# A minibinder against a Streptomyces DUF4873 protein

The target is a DUF4873 domain-containing protein from Streptomyces, and the sequence shown may be one domain of it. The site consists of a short helical stretch and the strands and loops beside it. The binder, 71 residues long, faces this site with two helices.

Target sequence: MTDTYEGPATLVIGTEETAVMAVLHAPGGGTAPGNWTGTVQADGLQTSFWPAVQSGGVEIRMPDGRRGTAQIDMDAESGNATVSGTGPAPF

Starting binder sequence: SRARIRYVRRLIKKVPKVIRGDKREIRDLEHQLHHGHHHMSAAELRRKIRTKKIDIVIYRERLAELKAELA

The predicted pose of the binder on its target:
């Protein structure tokens, strides 16, 4: 049992999918809705997050197919984005 | 709507900060490339620099669109 995930994931933003490297953390094992956060870094253009930033939400899909919902925001210091879960952790 | 206008104004303030951060990151990557002590290959450094330069161009377009929405 882990409360941390570090590895590849897919951000689903409308009809677009963006490959990211994610570092996600869910204190207490992640079963409570909204009890997980993390950072994502796009494999390509940072601006691929723009539709999610403009709408305020994103779906994260794990390699095994599990899905989570989150809010996403821009991080001007790192070029990464931050995510804050709104439902159960998908890891 | 008022909520949308407020959100758009917040983004208009944030996007220039993101652009400045990207410019600073480009300078850091160029420094790494030219001074030679990096784990990342030179090709990967150049790719990241190119990607961030493209991001800056796109962010400038998005900023102009946001400002036009409020006009």
């Amino acid at each position: 049992m882990t409360d941390t995930y570090e590895g590849p994931a897919t951000l689903v933003i409308g009809t677009e999918e963006t490959a990211v490297m994610a570092v996600l953390h869910a204190p207490g094992g992640g079963t409570a809705p909204g009890n997980w956060t993390g950072t994502v870094q796009a494999d390509g253009l940072q601006t691929s997050f723009w539709p999610a930033v403009q709408s305020g939400g994103v779906e994260i899909r794990m390699p095994d197919g599990r899905r989570g919902t989150a809010q996403i925001d821009m991080d001007a210091e790192s070029g990464n984005a931050t995510v804050s879960g709104t439902g159960p952790a998908p890891f | 709507s008022r909520a949308r206008i407020r959100y758009v104004r917040r983004l208009i303030k944030k996007v220039p900060k993101v652009i400045r951060g990207d410019k600073r990151e480009i300078r850091d990557l160029e420094h790494q490339l030219h001074h030679g002590h990096h784990h990342m290959s030179a090709a990967e450094l150049r790719r990241k620099i190119r990607t961030k330069k493209i991001d800056i161009v796109i962010y400038r377009e998005r900023l102009a669109e946001l400002k036009a929405e409020l006009a």

All structures and outcomes here are computed predictions, so real binding may differ. Each mutant is made from the best binder so far, called the incumbent, and compared with it. Mutations carry forward only when the mutant becomes the new incumbent.

## The target's loops and the end of its helix

E25, on binder helix 1, only grazes target S78 and G79. What does E25->R do?

Result: The mutant is predicted to bind worse. It cannot be placed reliably on the target, so there are no contacts to explain the loss.

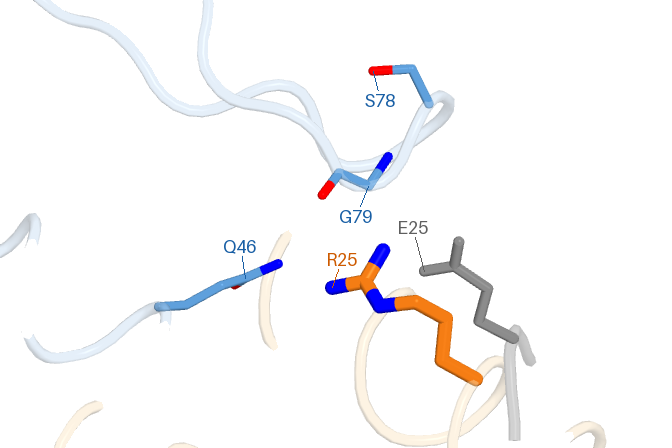
E25->R near target Q46, S78 and G79, with the old side chain gray, the new one orange and target residues blue. Each close-up shows one of several predicted models, with close polar atoms joined by dashes; only those that persist from model to model count as bonds in the text.

T51, on binder helix 2, rests against target L45. How does T51->I fare?

Result: This is a predicted loss, with no dependable binding geometry. Although isoleucine looks like a natural partner for leucine, the position may be exposed enough to prefer a polar group.

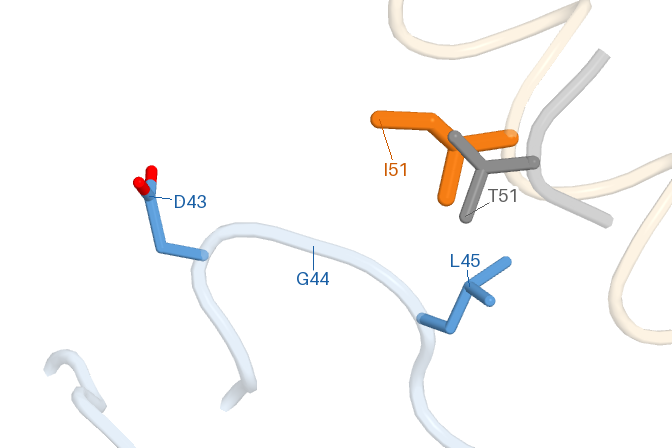
T51->I beside target D43, G44 and L45.

V18, on binder helix 1, sits against target M74 and A76. What follows from V18->D?

Result: The mutant is predicted to bind far worse, and its placement is uncertain. A carboxylate would probably give up water beside these nonpolar side chains and gain no partner in return.

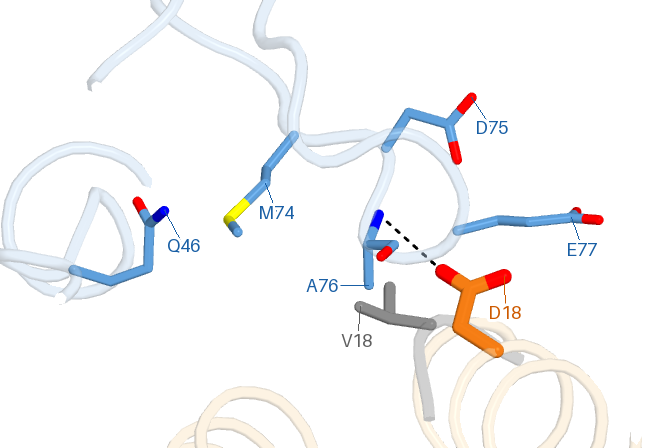
V18->D with target Q46, M74, D75, A76 and E77.

Y7, on binder helix 1, hydrogen-bonds to the backbone of target V53 and leans on Q54. What is the effect of Y7->R?

Result: A predicted gain makes this mutant the incumbent. R7 hydrogen-bonds to the backbone of target Q54, while binder K14 stops packing against target M74. Arginine may suit the free carbonyl oxygens typical of a helix's end.

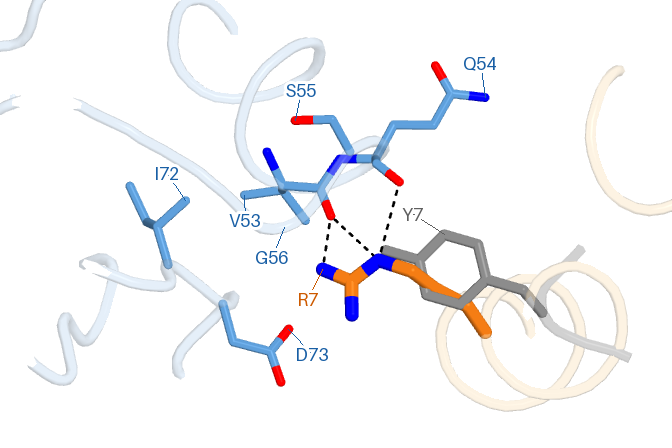
Y7->R with target V53, Q54, S55, G56, I72 and D73.

## The surface around target T47 and W50

On binder helix 2, I54 touches target L45, while Y59 hydrogen-bonds to target Q46 and lies against Q46, T47, W50 and M74. What happens with I54->L and Y59->S together?

Result: The predicted loss is large, and no clear binding mode emerges. Removing the broad tyrosine ring is a plausible cause, but the two mutations cannot be separated here.

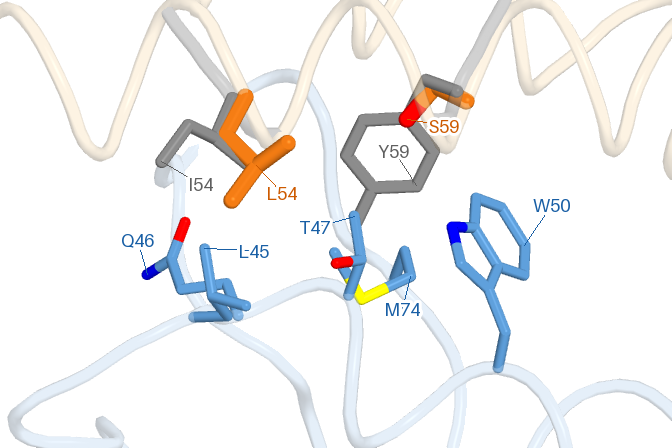
Y59->S and I54->L with target L45, Q46, T47, W50 and M74.

K14, on binder helix 1, forms a salt bridge with target D73 and hydrogen-bonds to the M74 backbone. D55, on helix 2, nestles against target L45, Q46 and T47, hydrogen-bonding to the Q46 and T47 backbone and the T47 side chain. How does the pair K14->F and D55->K fare?

Result: It is predicted to bind far worse and has no reliable placement. One mutation removes a charge and the other reverses one, so either could disrupt these polar contacts.

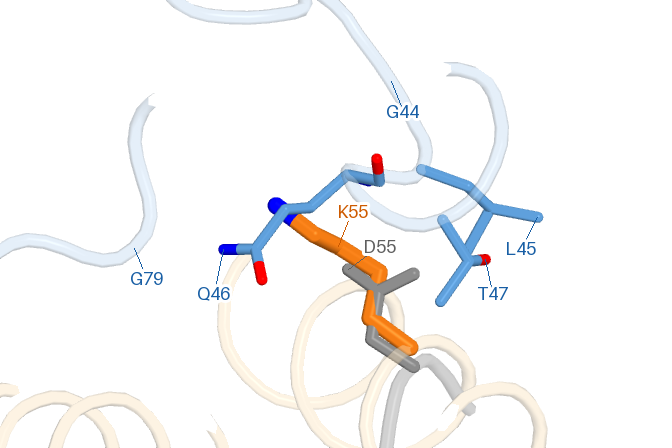
D55->K, laid onto the earlier design's pose, with target G44, L45, Q46, T47 and G79.

L11, on binder helix 1, presses against target W50. What does L11->S do?

Result: A large predicted loss follows, with the binder's position unresolved. Serine is probably too small and polar to cover the tryptophan ring as leucine does.

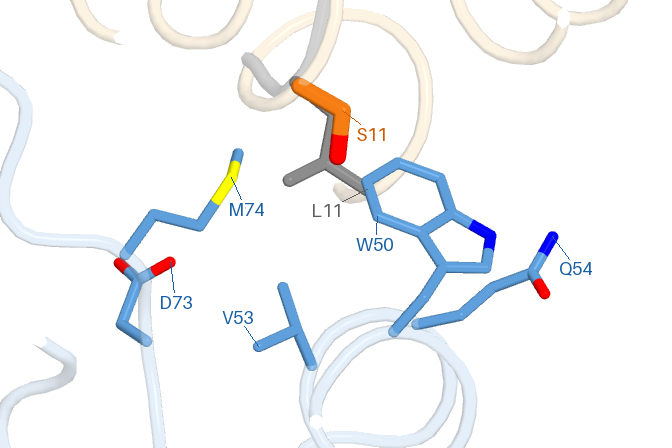
L11->S, laid onto the earlier design's pose, with target W50, V53, Q54, D73 and M74.

Binder D55 hydrogen-bonds to target Q46 and T47, where the target helix begins. What comes of D55->S?

Result: The mutant is predicted to bind far worse, and the complex is poorly defined. A helix's first turn exposes backbone NH groups that favor a negative acceptor, and a short, neutral hydroxyl is likely a poor substitute.

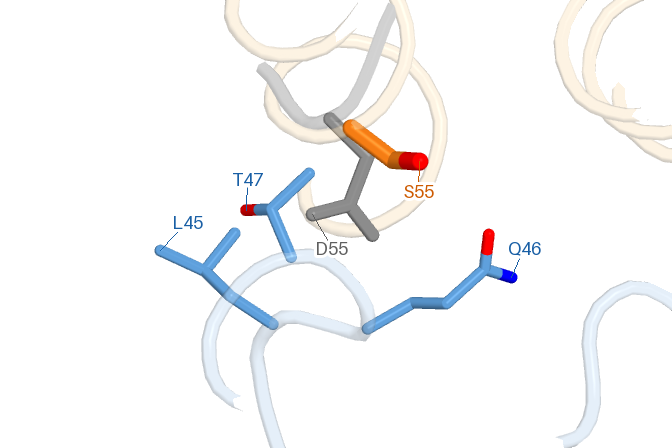
D55->S, laid onto the earlier design's pose, with target L45, Q46 and T47.

## The target's S78 loop and the face of binder helix 2

In the incumbent, which carries R7, binder E25 has no consistent contact with the target. What does E25->R do in this setting?

Result: The mutant is predicted to bind better and becomes the incumbent. R25 hydrogen-bonds to the backbone of target A76 and E77 and rests on S78. Binder K14 packs against target M74 again, and binder R47 bonds to the target D43 backbone, though binder Y59 loses touch with target W50.

Arginine appears to have the reach to engage this loop. The same mutation was a predicted loss alongside Y7, so its benefit depends on the background, and the contacts do not show why distant position 7 matters.

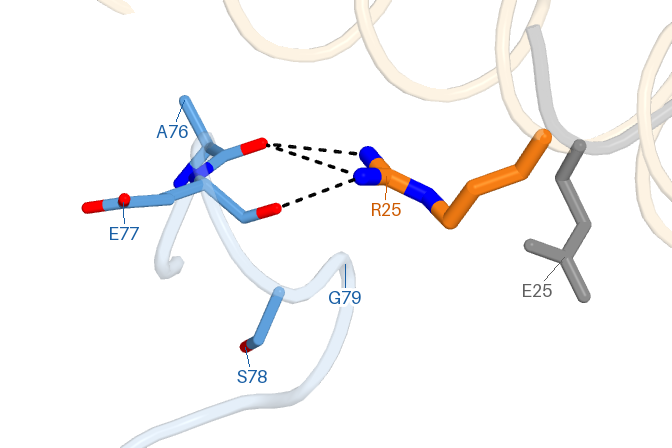
E25->R with target A76, E77, S78 and G79.

On binder helix 2, T51 touches target L45 and R62 lies against target W50. What is the effect of T51->Y with R62->W?

Result: The pair brings a large predicted loss. The binder is modelled in a different place, with Y51 against target R66, P90 and F91, and W62 against target G7, P8 and M21. Either bulky ring, or both, may fit the original site poorly.

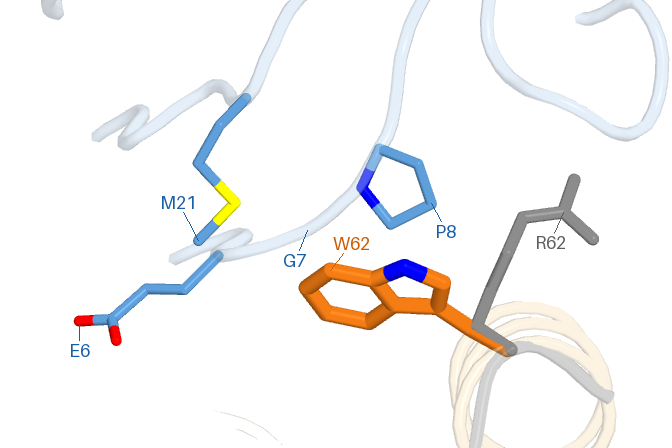
R62->W, with the old binder laid onto the new pose, near target E6, G7, P8 and M21.

The carboxylate of binder D55 hydrogen-bonds to target Q46 and T47. How does D55->N fare?

Result: It is predicted to bind far worse, with no trustworthy arrangement on the target. Asparagine has nearly the same shape, which suggests that aspartate's charge and paired acceptor oxygens are what count.

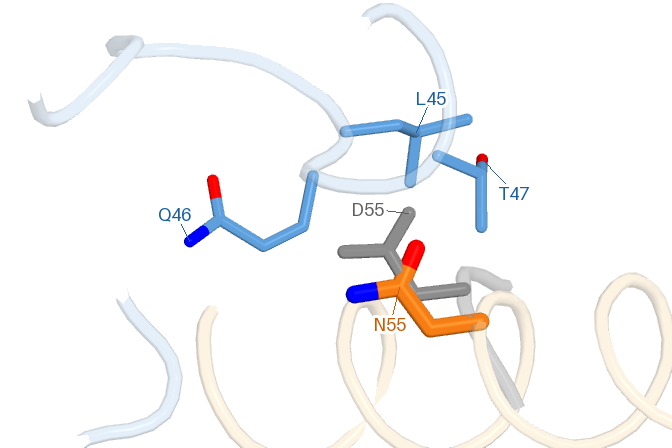
D55->N with target L45, Q46 and T47.

Binder Y59 now sits against target T47 and M74. What follows from Y59->L?

Result: The predicted loss is large. L59 touches the same target residues, although binder K14 no longer packs against target M74. These contacts hardly explain so large an effect, but the flat ring may fill the space better than a smaller side chain can.

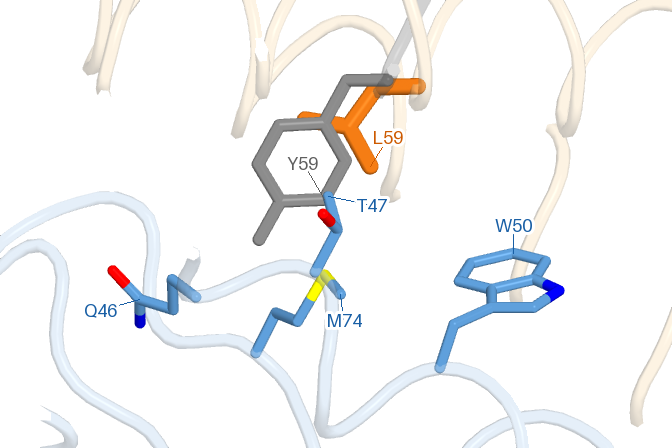
Y59->L with target Q46, T47, W50 and M74.

## Binder helix 1 along target M74 to S78

Binder V18 makes nonpolar contact with target M74 and A76. What does V18->A do?

Result: The mutant is predicted to bind worse. A18 only brushes those residues. Binder L11 and V15 now meet target M74, and binder K17 meets target A76, but the backbone bonds from R25 to target A76 and from R47 to target D43 disappear. Valine seems to provide nonpolar bulk that alanine partly replaces and aspartate cannot.

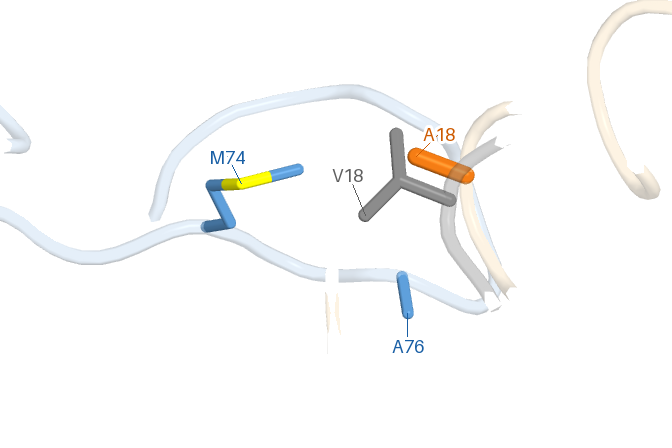
V18->A beside target M74 and A76.

Binder R25 hydrogen-bonds to the backbone of target A76 and E77 and touches S78. What comes of R25->W?

Result: This is a large predicted loss. W25 still touches target S78 but makes none of the hydrogen bonds, so bulk alone appears insufficient.

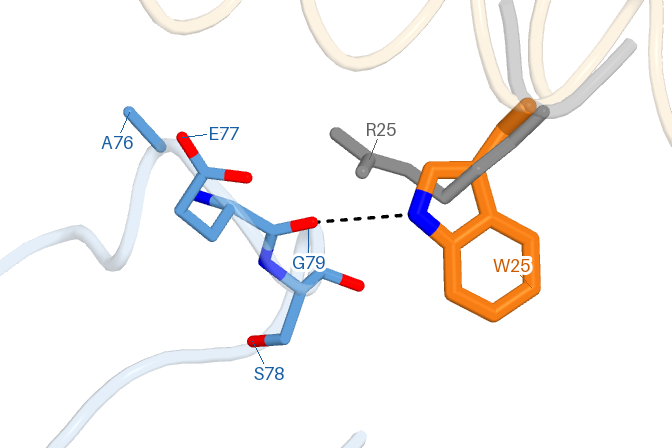
R25->W with target A76, E77, S78 and G79.

Starting from the same arginine contacts with target A76, E77 and S78, how does R25->H fare?

Result: The mutant is predicted to bind far worse. H25 keeps only the contact with target S78. Histidine can donate hydrogen bonds, but it is shorter and usually neutral, and probably cannot engage the loop's carbonyls.

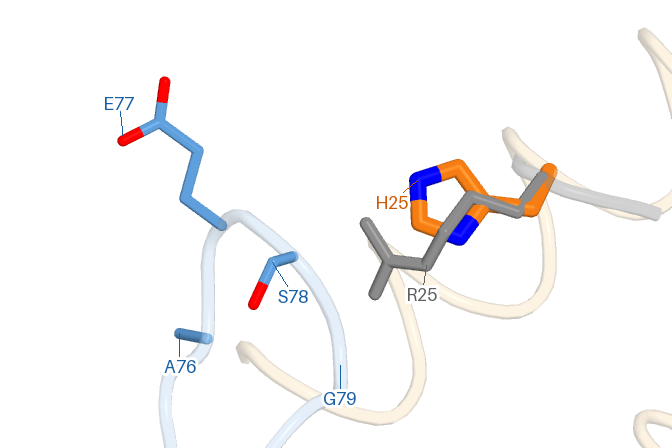
R25->H with target A76, E77, S78 and G79.

## Around target L45 and S78

Binder D55 fits against target L45, Q46 and T47, hydrogen-bonding to Q46 and T47. What is the effect of D55->Q?

Result: A predicted loss follows. Q55 keeps the packing and the bond to the target Q46 backbone but loses those to T47, and binder R47 releases target D43. Glutamine's flexibility may let it salvage more than asparagine does, without replacing the carboxylate.

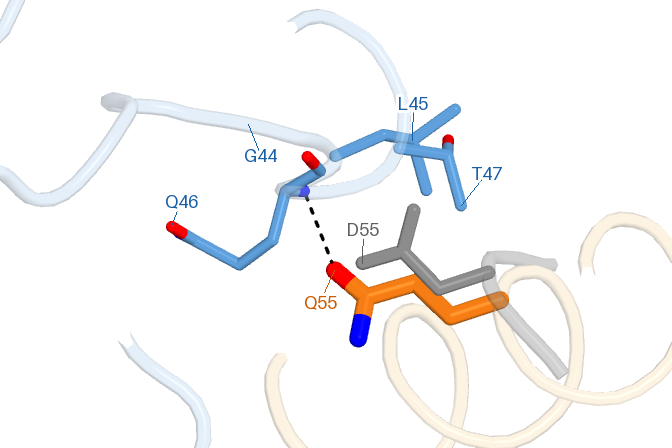
D55->Q with target G44, L45, Q46 and T47.

K17, on binder helix 1, scarcely reaches target A76, and T51, on helix 2, rests on target L45. What happens with K17->R and T51->N together?

Result: The mutant is predicted to bind better, and both mutations pass into the incumbent. R17 and N51 make much the same contacts as their predecessors, while binder R25 adds a hydrogen bond to the target S78 backbone. A subtle shift in seating may be responsible, but neither mutation can be credited alone.

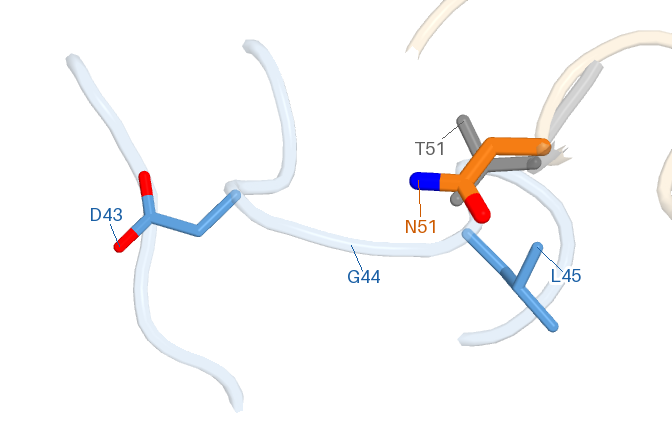
T51->N beside target D43, G44 and L45.

In this incumbent, binder D55 retains its packing on target L45, Q46 and T47 and its hydrogen bonds there. What does D55->G do?

Result: The predicted loss is large. The binder is modelled elsewhere, with G55 just skimming target P8 and P63. Losing the carboxylate likely removes an anchor, and glycine may also loosen the binder's helix.

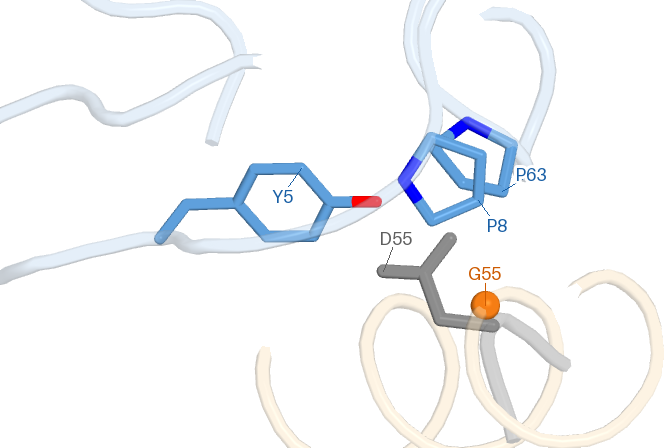
D55->G, with the old binder laid onto the new pose, near target Y5, P8 and P63.

Binder R25 now hydrogen-bonds to the backbone of target A76, E77 and S78, and lies against S78. How does R25->T fare?

Result: The mutant is predicted to bind far worse. T25 makes no lasting contact with the target, probably because threonine is too short to span the gap.

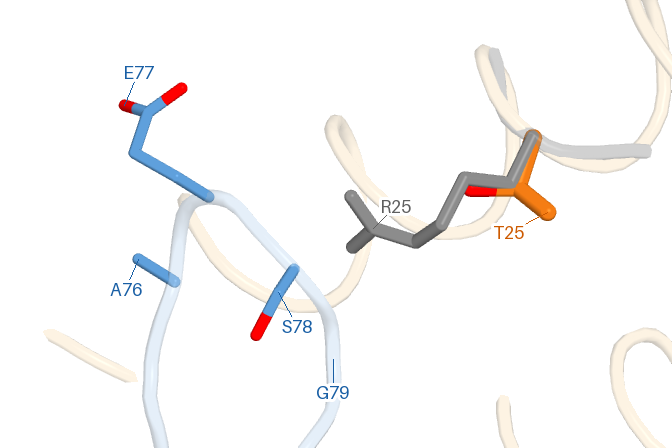
R25->T with target A76, E77, S78 and G79.

## The whole interface

The best design overall carries Y7->R, K17->R, E25->R and T51->N. It is predicted to bind far better than the starting binder, and its interface is modelled with confidence.

Final binder sequence: SRARIRRVRRLIKKVPRVIRGDKRRIRDLEHQLHHGHHHMSAAELRRKIRNKKIDIVIYRERLAELKAELA

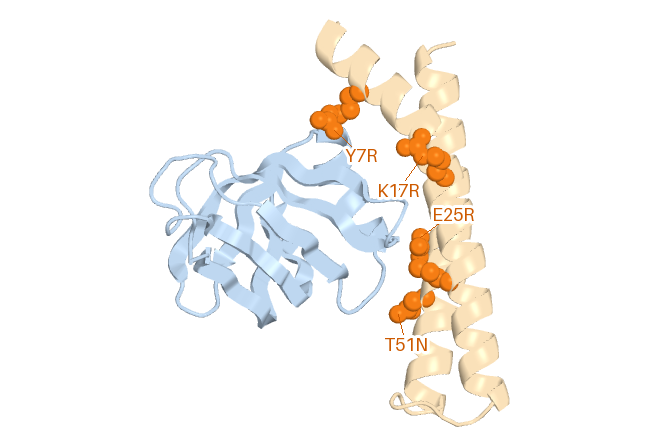
The final complex, with the target pale blue, the binder pale orange and side chains that differ from the start as orange spheres.

The predictions favor charged side chains that hydrogen-bond to the target's backbone. Aspartate at binder position 55, facing target Q46 and T47, outperforms every replacement tried. Arginine is preferred to tyrosine at position 7, where in the final complex it bonds to the target V53 backbone and rests on Q54. With R7 present, arginine is also favored at position 25, reaching the target loop from A76 to S78.

Between these polar contacts, the predictions favor nonpolar packing: binder L11 on target W50, binder V18 on target M74 and A76, and the ring of binder Y59 on target T47, W50 and M74. Binder V15, R62 and L66 also cover target W50, binder I54 and I58 meet target L45 and T47 respectively, and binder R10 and K14 form salt bridges with target D73, though none of these is tested alone. Binder R17 and N51 are supported only as a pair.

The predictions argue against neutralizing binder position 55, shrinking the side chains at 11, 18 or 59, placing an acid at 18 or isoleucine at 51, and trading R25 for a residue that cannot bond to the target loop's backbone.